# A nanobody interface on a DUF5063 protein

A lone tryptophan stands out in the site considered here, a surface of helices and an adjoining loop on a DUF5063 domain-containing protein from Gammaproteobacteria. The binder is a 125-residue nanobody. All structures and effects on binding described here come from computational prediction, not laboratory measurement.

Target sequence: MNIEASIKEFVDFILVESVDGDDLGLLLEHLDKLPIIVSSAKFTFDEKEYADTPSKDYKTIRSKIESRFPKIGYYNTVLEISEKLENTEISVGDAVDDLADIVGDLLDVLWYFKNTSEDDALWHLEQSYISHWGLHLRSIQLYLHDLWW

Starting nanobody: QVQLVESGGGLVQPGGSLRLSCAASGFDITNYTMNWVRQPPGKGLEWVSDIIGFFRYSTYADSVEGRFTIIRDNDKKMVYLQMTSLKTEDTAVYYCARGDWLSNAKDDLGGLDYEGQGTQVTVSS

Predicted structure:
Amino acid sequence: MNIEASIKEFVDFILVESVDGDDLGLLLEHLDKLPIIVSSAKFTFDEKEYADTPSKDYKTIRSKIESRFPKIGYYNTVLEISEKLENTEISVGDAVDDLADIVGDLLDVLWYFKNTSEDDALWHLEQSYISHWGLHLRSIQLYLHDLWW
Amino acid sequence: QVQLVESGGGLVQPGGSLRLSCAASGFDITNYTMNWVRQPPGKGLEWVSDIIGFFRYSTYADSVEGRFTIIRDNDKKMVYLQMTSLKTEDTAVYYCARGDWLSNAKDDLGGLDYEGQGTQVTVSS
Repeated sequence: MNIEASIKEFVDFILVESVDGDDLGLLLEHLDKLPIIVSSAKFTFDEKEYADTPSKDYKTIRSKIESRFPKIGYYNTVLEISEKLENTEISVGDAVDDLADIVGDLLDVLWYFKNTSEDDALWHLEQSYISHWGLHLRSIQLYLHDLWW
Repeated sequence: QVQLVESGGGLVQPGGSLRLSCAASGFDITNYTMNWVRQPPGKGLEWVSDIIGFFRYSTYADSVEGRFTIIRDNDKKMVYLQMTSLKTEDTAVYYCARGDWLSNAKDDLGGLDYEGQGTQVTVSS
């Protein structure tokens, strides 16, 4: 598997490609591939110190996602997933923000492929999945499953 | 049909300033890394600056850093190159070019799309 190319394909699908209408089935298919891409990453931790990624243009990113997928939006969820079933608080998910967070972290990974090392990029792919965009992925997948079916 | 139309060139004294413009049409400039590339008299293409897609980040050739500023105006579909402290070595035809949003044009000038005629900048003492 070419991990860099697979990540680029996903980012292009979300941010660059235009299609007629809303294709939630294709979106769900692309999202379903991401955990497999992460699980295929094999690397040795690169101990070299590198510069931080540049800041991203989140306003433009969010605007492109809103335009690309006009039928997704807000959905109900819970504030925290836990085994404590009492005192559960309802919260609001934002599918556009979920995609922006996923794409934003994957943009950083692609920047690392270009500007650091393959091992460093793969480490960041795994760490950002574990600590950040993985939760957004599972949240939006559940929402889309119910919406699309 | 992709179009890039450069303008704003001219004759200027050393130490002077000039702003080049690039009008883009037929595509969404926010999907691309936009570049300025120049061709000095009798020489090959030389990368000048880019503004990288999806990031708030611009880069510059060492020879122009601190003197030139690349600007993207998405609403007007324009890219600018603000040039200051001009030197005779800056004399060239300047081209606006687009690349894939992940491209690094410093390493591959041939991979860019050059659609315009360029604009002549002449710095003469």

Numbering is sequential along each chain and follows no antibody scheme. Initially, binder Asp28, Thr30 and Asn31 gather around target Lys64. Binder residues Phe54 to Tyr57 follow the target loop from Pro54 to Asp57, with Phe55 reaching the target's tryptophan, Trp111. Binder Asp100, Trp101 and Leu102 meet the helices bearing target Lys8 and Leu110. Each trial mutates the best design so far, called the parent.

## The binding loops and their surroundings

In the first trial, the G53P+K106A+D108N variant is predicted to associate with the target more readily than the starting nanobody. None of these binder positions makes a lasting target contact before or after, and binder Leu102 even loses its packing against target Lys114. Proline might stiffen the loop leading into binder Phe54, but the contacts do not explain the gain. All three mutations are carried forward.

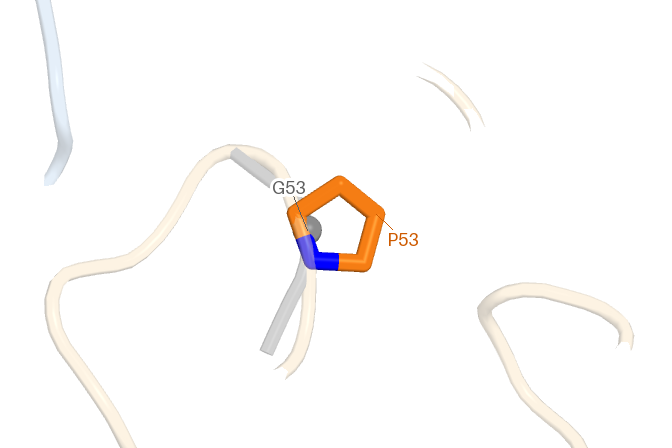
Close-up of G53P, with the old side chain gray and the new one orange; target residues, blue in close-ups, are too distant to appear here. These views use one predicted model apiece and draw its polar contacts as dashes; the discussion ignores those that don't recur across predictions.

Predicted binding, given N31V+F54W+N104W, stays about level. Binder Val31 still rests against target Val16 but cannot keep asparagine's hydrogen bond to Lys64. Binder Trp54 retains the phenylalanine's contacts and adds target Ile61, while Trp104 lies against target Trp111 and Lys114, where asparagine only grazed the lysine. The added packing may offset the lost bond, and the parent is retained.

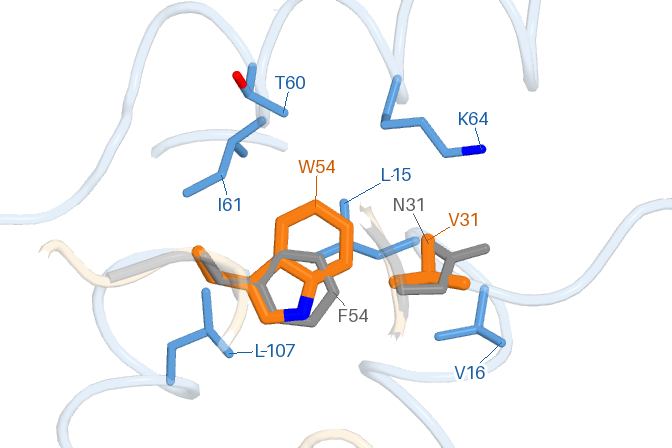
F54W and N31V beside target Leu15, Val16, Ile61, Lys64 and Leu107.

If L102Y is made, the nanobody is expected to bind better. Binder Leu102 lies against target Lys8 and Leu110, with its backbone bonded to Lys114. Tyrosine preserves these interactions, adds packing against target Glu4 and Lys114, and hydrogen-bonds to Glu4 and the Leu110 backbone. The gain belongs to this mutation alone, plausibly because the ring covers the nonpolar stems of charged side chains while the hydroxyl finds polar partners. Tyr102 joins the parent.

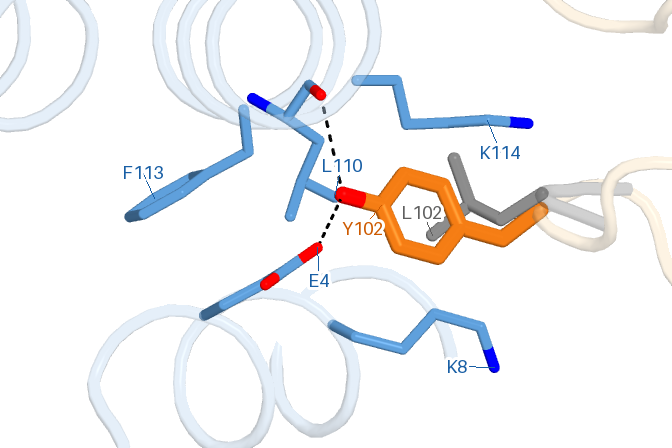
L102Y among target Glu4, Lys8, Leu110, Phe113 and Lys114.

Following N31S+G111L, the modelled complex shows improved binding. Binder Ser31 maintains asparagine's contact with target Val16 and its hydrogen bond to Lys64, and adds a bond to the Leu15 backbone. Binder position 111 has no stable target contact in either form, while binder Asp100 now sits near the like charge of target Asp12. Serine's new bond is a plausible explanation, although the two mutations are not separated. Both are kept.

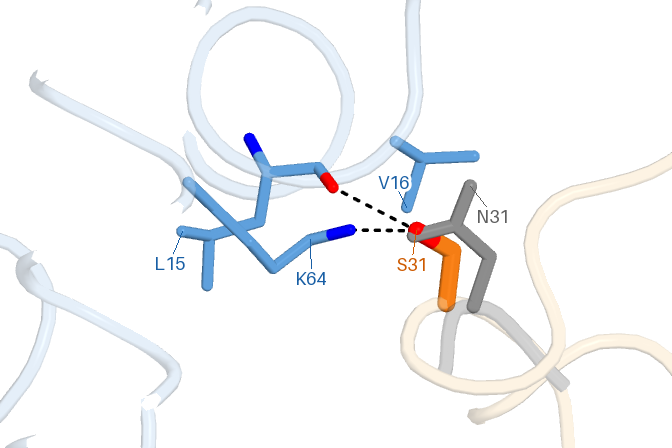
N31S beside target Leu15, Val16 and Lys64.

## The aromatic contacts and their neighbours

Relative to the parent, S31H+F54D+Y102H greatly weakens the predicted association. The variant cannot be placed reliably on the target, so its contacts are unknown. In the parent, binder Phe54 sits among target Leu15, Ile61, Lys64 and Leu107, a largely nonpolar setting where burying aspartate would probably be costly. The histidines may also disturb the hydrogen bonds made by binder Ser31 and Tyr102.

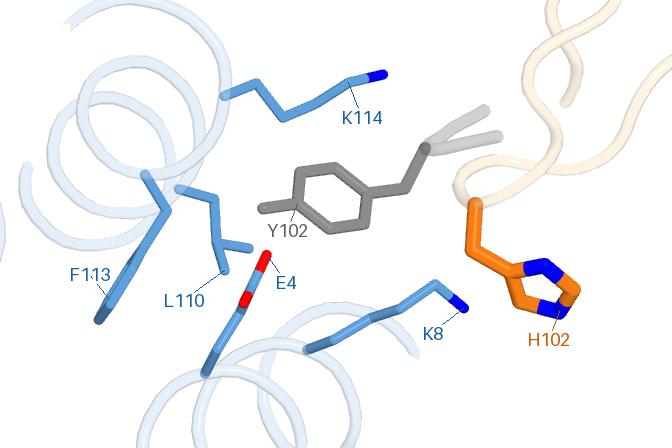
Y102H laid onto the parent's pose, near target Glu4, Lys8, Leu110 and Lys114.

The F54E+F55L+N104Y variant is predicted to associate far less readily than the parent. Again, no dependable binding geometry emerges. The mutations remove adjacent binder rings: Phe54 from its nonpolar patch, and Phe55 from its place against target Pro54, Lys56, Leu107 and Trp111. Losing these seems a likelier cause than replacing the peripheral binder Asn104, though the trial cannot apportion the effect.

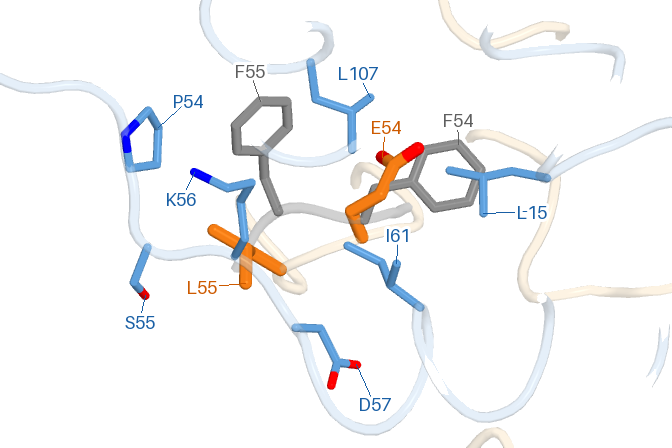
F54E and F55L superposed on the parent's pose, with target Leu15, Pro54, Lys56, Ile61 and Leu107.

Computed binding, given Y32L+R56N+Y102E, drops sharply. Of the tyrosine's contacts, binder Glu102 retains only packing against target Lys8. Binder Asn56 still hydrogen-bonds to the target loop but forfeits arginine's salt bridge with Asp57, and Leu32 loses a faint contact with target Val16. Binder Ser31 also releases the target Leu15 backbone. The damage appears to be spread across the binding loops.

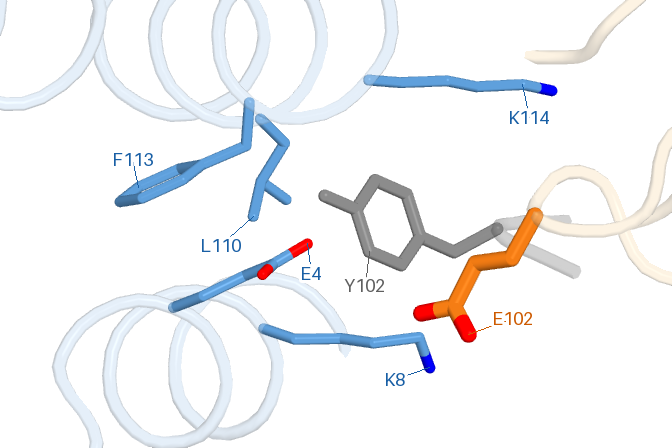
Y102E facing target Glu4, Lys8, Leu110 and Lys114.

If F55R+D100S+Y102E is made, the nanobody is expected to bind much worse. The modelled arrangement is too uncertain to interpret, leaving only the parent's contacts as a guide. Serine cannot reproduce the salt bridge from binder Asp100 to target Lys8, and charged side chains replace the well-packed binder rings at 55 and 102. Any of these changes could contribute.

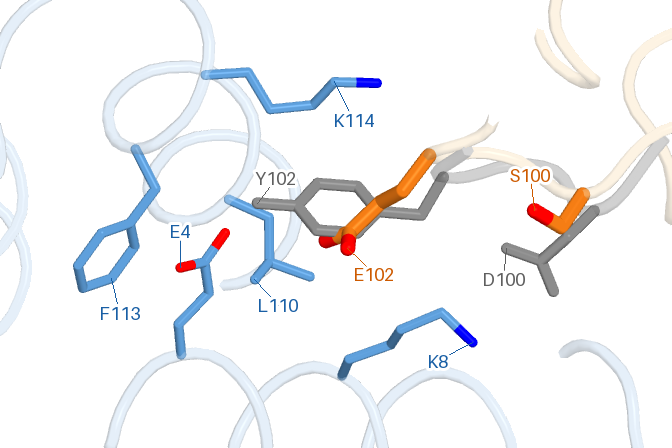
Y102E and D100S laid onto the parent's pose, beside target Glu4, Lys8 and Leu110.

Following I52H+S58T+S103E, the complex shows improved predicted binding. Binder positions 52 and 58 form no persistent target contacts in either version, and Glu103 gives up serine's glancing contact with target Lys114. There is therefore no new salt bridge to credit, and the contacts leave the improvement unexplained. All three mutations pass into the parent.

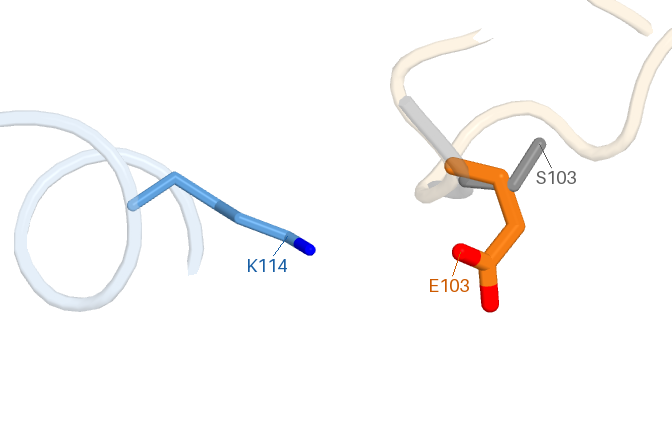
S103E shown with target Lys114.

## The helical surface around target Glu4 and Leu110

Relative to this new parent, D28E+Y102E weakens the modelled association. Binder Asp28 forms a salt bridge with target Lys64, whereas the longer Glu28 only brushes it, so conserving a charge need not conserve its interaction. Binder Glu102 contacts target Lys8 and bonds through its backbone to Lys114, but loses Leu110 and brings a negative charge close to Glu4. Both mutations plausibly carry a cost, and neither is kept.

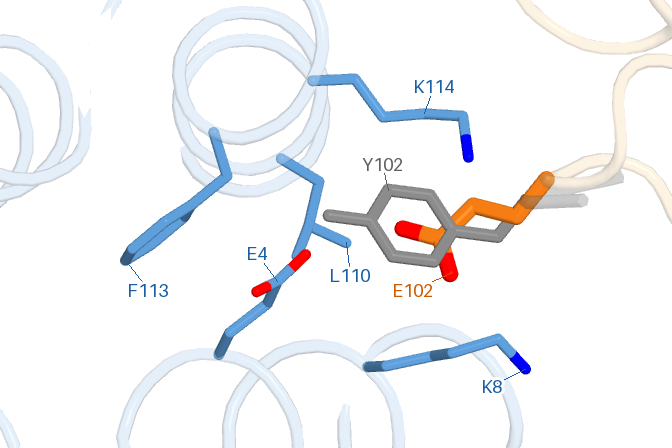
Y102E near target Glu4, Lys8, Leu110, Phe113 and Lys114.

The Y32F+Y102D variant is predicted to associate much less readily than the parent. Binder position 32 only skims target Val16, with or without its hydroxyl. Binder Asp102, however, holds none of the tyrosine's contacts with target Glu4, Lys8, Leu110 and Lys114. It is the likelier cause, since aspartate seems too short to span this surface and shares the charge of Glu4.

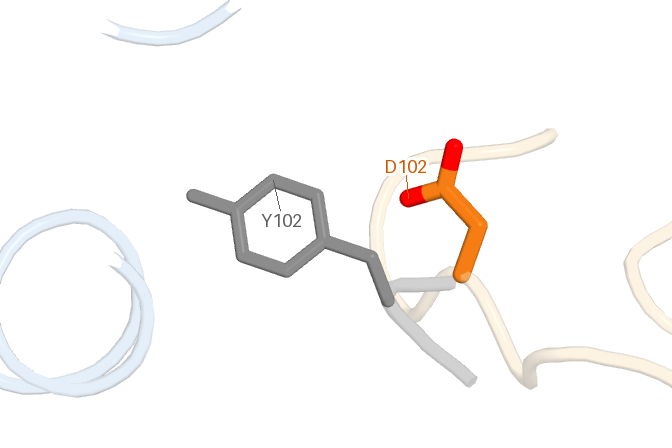
Y102D with the old binder laid onto the new pose and no target residue near enough to draw.

Predicted binding, given Y102K, drops. Binder Lys102 forms a salt bridge with target Glu4, lies along Glu4 and Lys8, and bonds through its backbone to Lys114. It nevertheless loses tyrosine's packing against target Leu110 and Lys114, along with the bond to the Leu110 backbone. This isolated mutation suggests that a complementary charge cannot make up for the ring and its hydroxyl. Tyrosine stays.

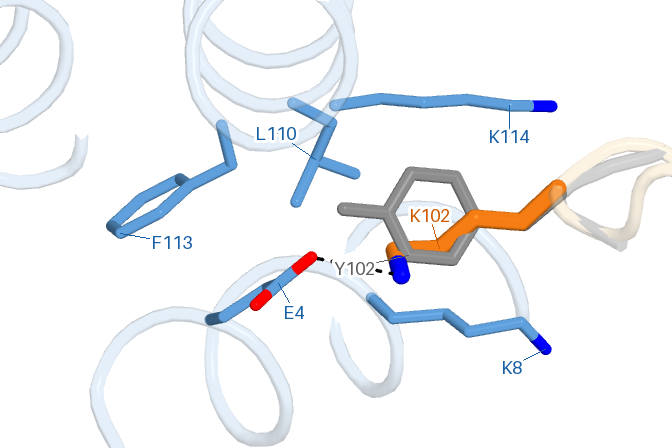
Y102K beside target Glu4, Lys8, Leu110 and Lys114.

If R56T+Y102W is made, the nanobody is expected to bind worse. Binder Trp102 covers the same target residues as tyrosine but lacks its hydrogen bonds to Glu4 and the Leu110 backbone. Binder Thr56 remains against the target loop without the salt bridge to Asp57, and binder Asp100 loses its bridge to target Lys8. Preserved packing apparently fails to compensate for these polar losses, though neither mutation can be blamed alone.

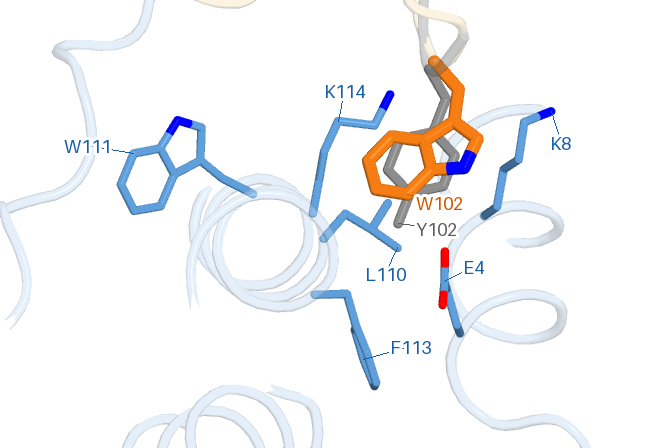
Y102W among target Glu4, Lys8, Leu110, Trp111 and Lys114.

## The target loop and the patch around Lys64 and Leu107

Following D28E+S31A+F54Y, the modelled complex shows impaired binding. Binder Glu28 again loses the salt bridge with target Lys64. Binder Ala31 still touches target Val16, but without a hydroxyl it loses the bonds to Lys64 and the Leu15 backbone. Binder Tyr54 preserves the phenylalanine's contacts and also reaches target Ile61, so the thinned polar network is the more likely source of the decline.

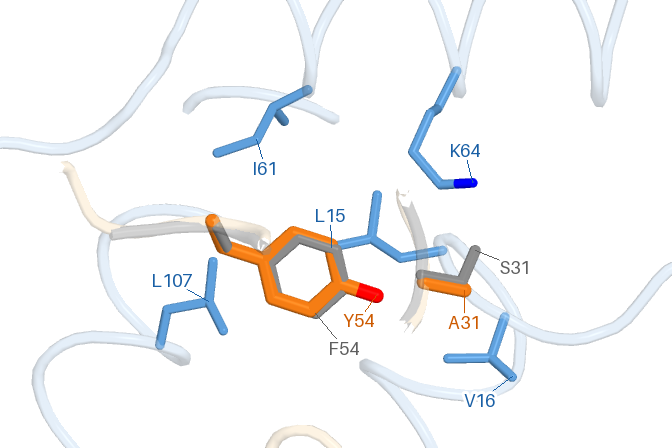
F54Y and S31A beside target Leu15, Val16, Ile61, Lys64 and Leu107.

Relative to the parent, F55Y+Y57I+Y102Q greatly weakens the predicted association. Binder Tyr55 retains the ring's packing and gains hydrogen bonds to target Asp108 and the nearby backbone. However, binder Ile57 scarcely reaches target Pro54, on which tyrosine rested, and binder Thr30 loses its packing against target Thr60. Binder Gln102 keeps most of tyrosine's contacts but not the bond to the target Leu110 backbone. These modest changes only partly explain so large a decline.

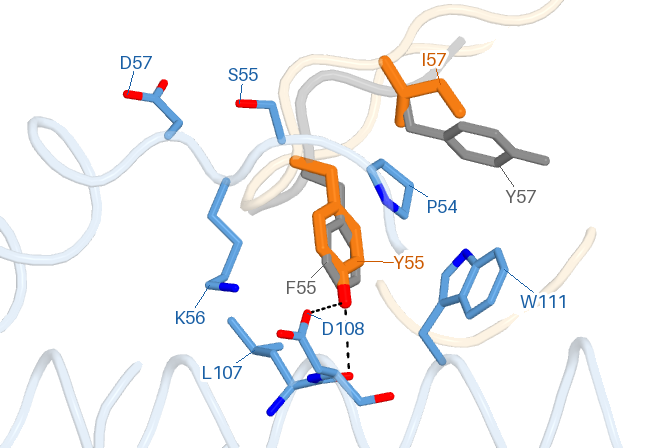
F55Y and Y57I near target Pro54, Lys56, Leu107, Asp108 and Trp111.

The F55R+R56Y+Y102W variant is predicted to associate far less readily than the parent. Binder Arg55 gains a salt bridge with target Asp108 but loses packing against Lys56, while binder Tyr56 exchanges the salt bridge to target Asp57 for a hydrogen bond. Binder Trp102 again lacks the bonds of the tyrosine hydroxyl. Placing a charge against target Leu107 and Trp111 may add to the cost, and the parent stands.

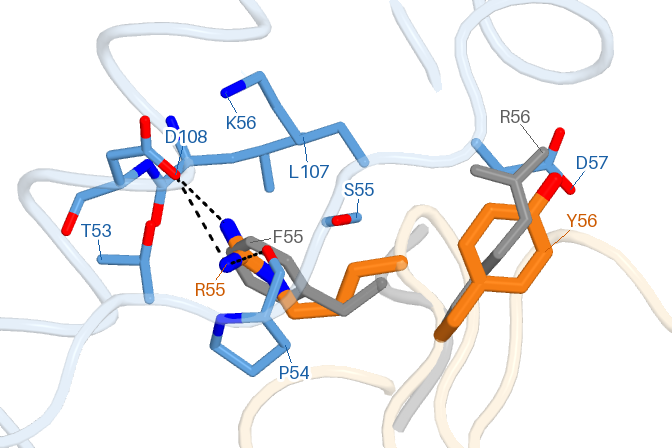
F55R and R56Y along target Thr53 to Asp57, with Leu107 and Asp108.

## The assembled interface

The best design is the one formed in the I52H+S58T+S103E trial, and its predicted binding is far better than that of the starting nanobody. In full it carries N31S+I52H+G53P+S58T+L102Y+S103E+K106A+D108N+G111L, and its interface is modelled with confidence.

Final nanobody: QVQLVESGGGLVQPGGSLRLSCAASGFDITSYTMNWVRQPPGKGLEWVSDIHPFFRYTTYADSVEGRFTIIRDNDKKMVYLQMTSLKTEDTAVYYCARGDWYENAADNLGLLDYEGQGTQVTVSS

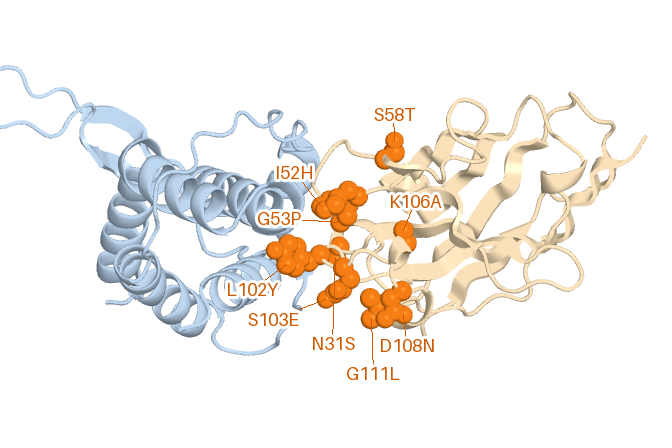
The whole final complex, with the target pale blue, the binder pale orange and side chains that differ from the start as orange spheres.

The predictions favor tyrosine at binder position 102, where it combines broad packing with hydrogen bonds to target Glu4 and the Leu110 backbone. This is the clearest preference, since tyrosine outperforms both leucine and lysine in single mutations. Beside it, binder Asp100 pairs with target Lys8, and binder Trp101, never varied, lies against target Lys8, Val11, Leu107 and Leu110 and bonds to Asp12.

Along the target loop, the favored binder has aromatic rings at 54, 55 and 57, and arginine at 56 to pair with target Asp57. Around target Lys64 it uses short polar side chains: Asp28, Thr30 and Ser31. These preferences rest on contacts and combined mutations, so they are less certain, as is the benefit of any one retained mutation outside the contact surface.

The predictions argue against acids at binder position 102, charged replacements for Phe54 or Phe55, lengthening Asp28 and removing the charge of Arg56. Overall, they favor aromatic cover of the target's nonpolar patches, bordered by polar side chains of the length needed to meet their partners.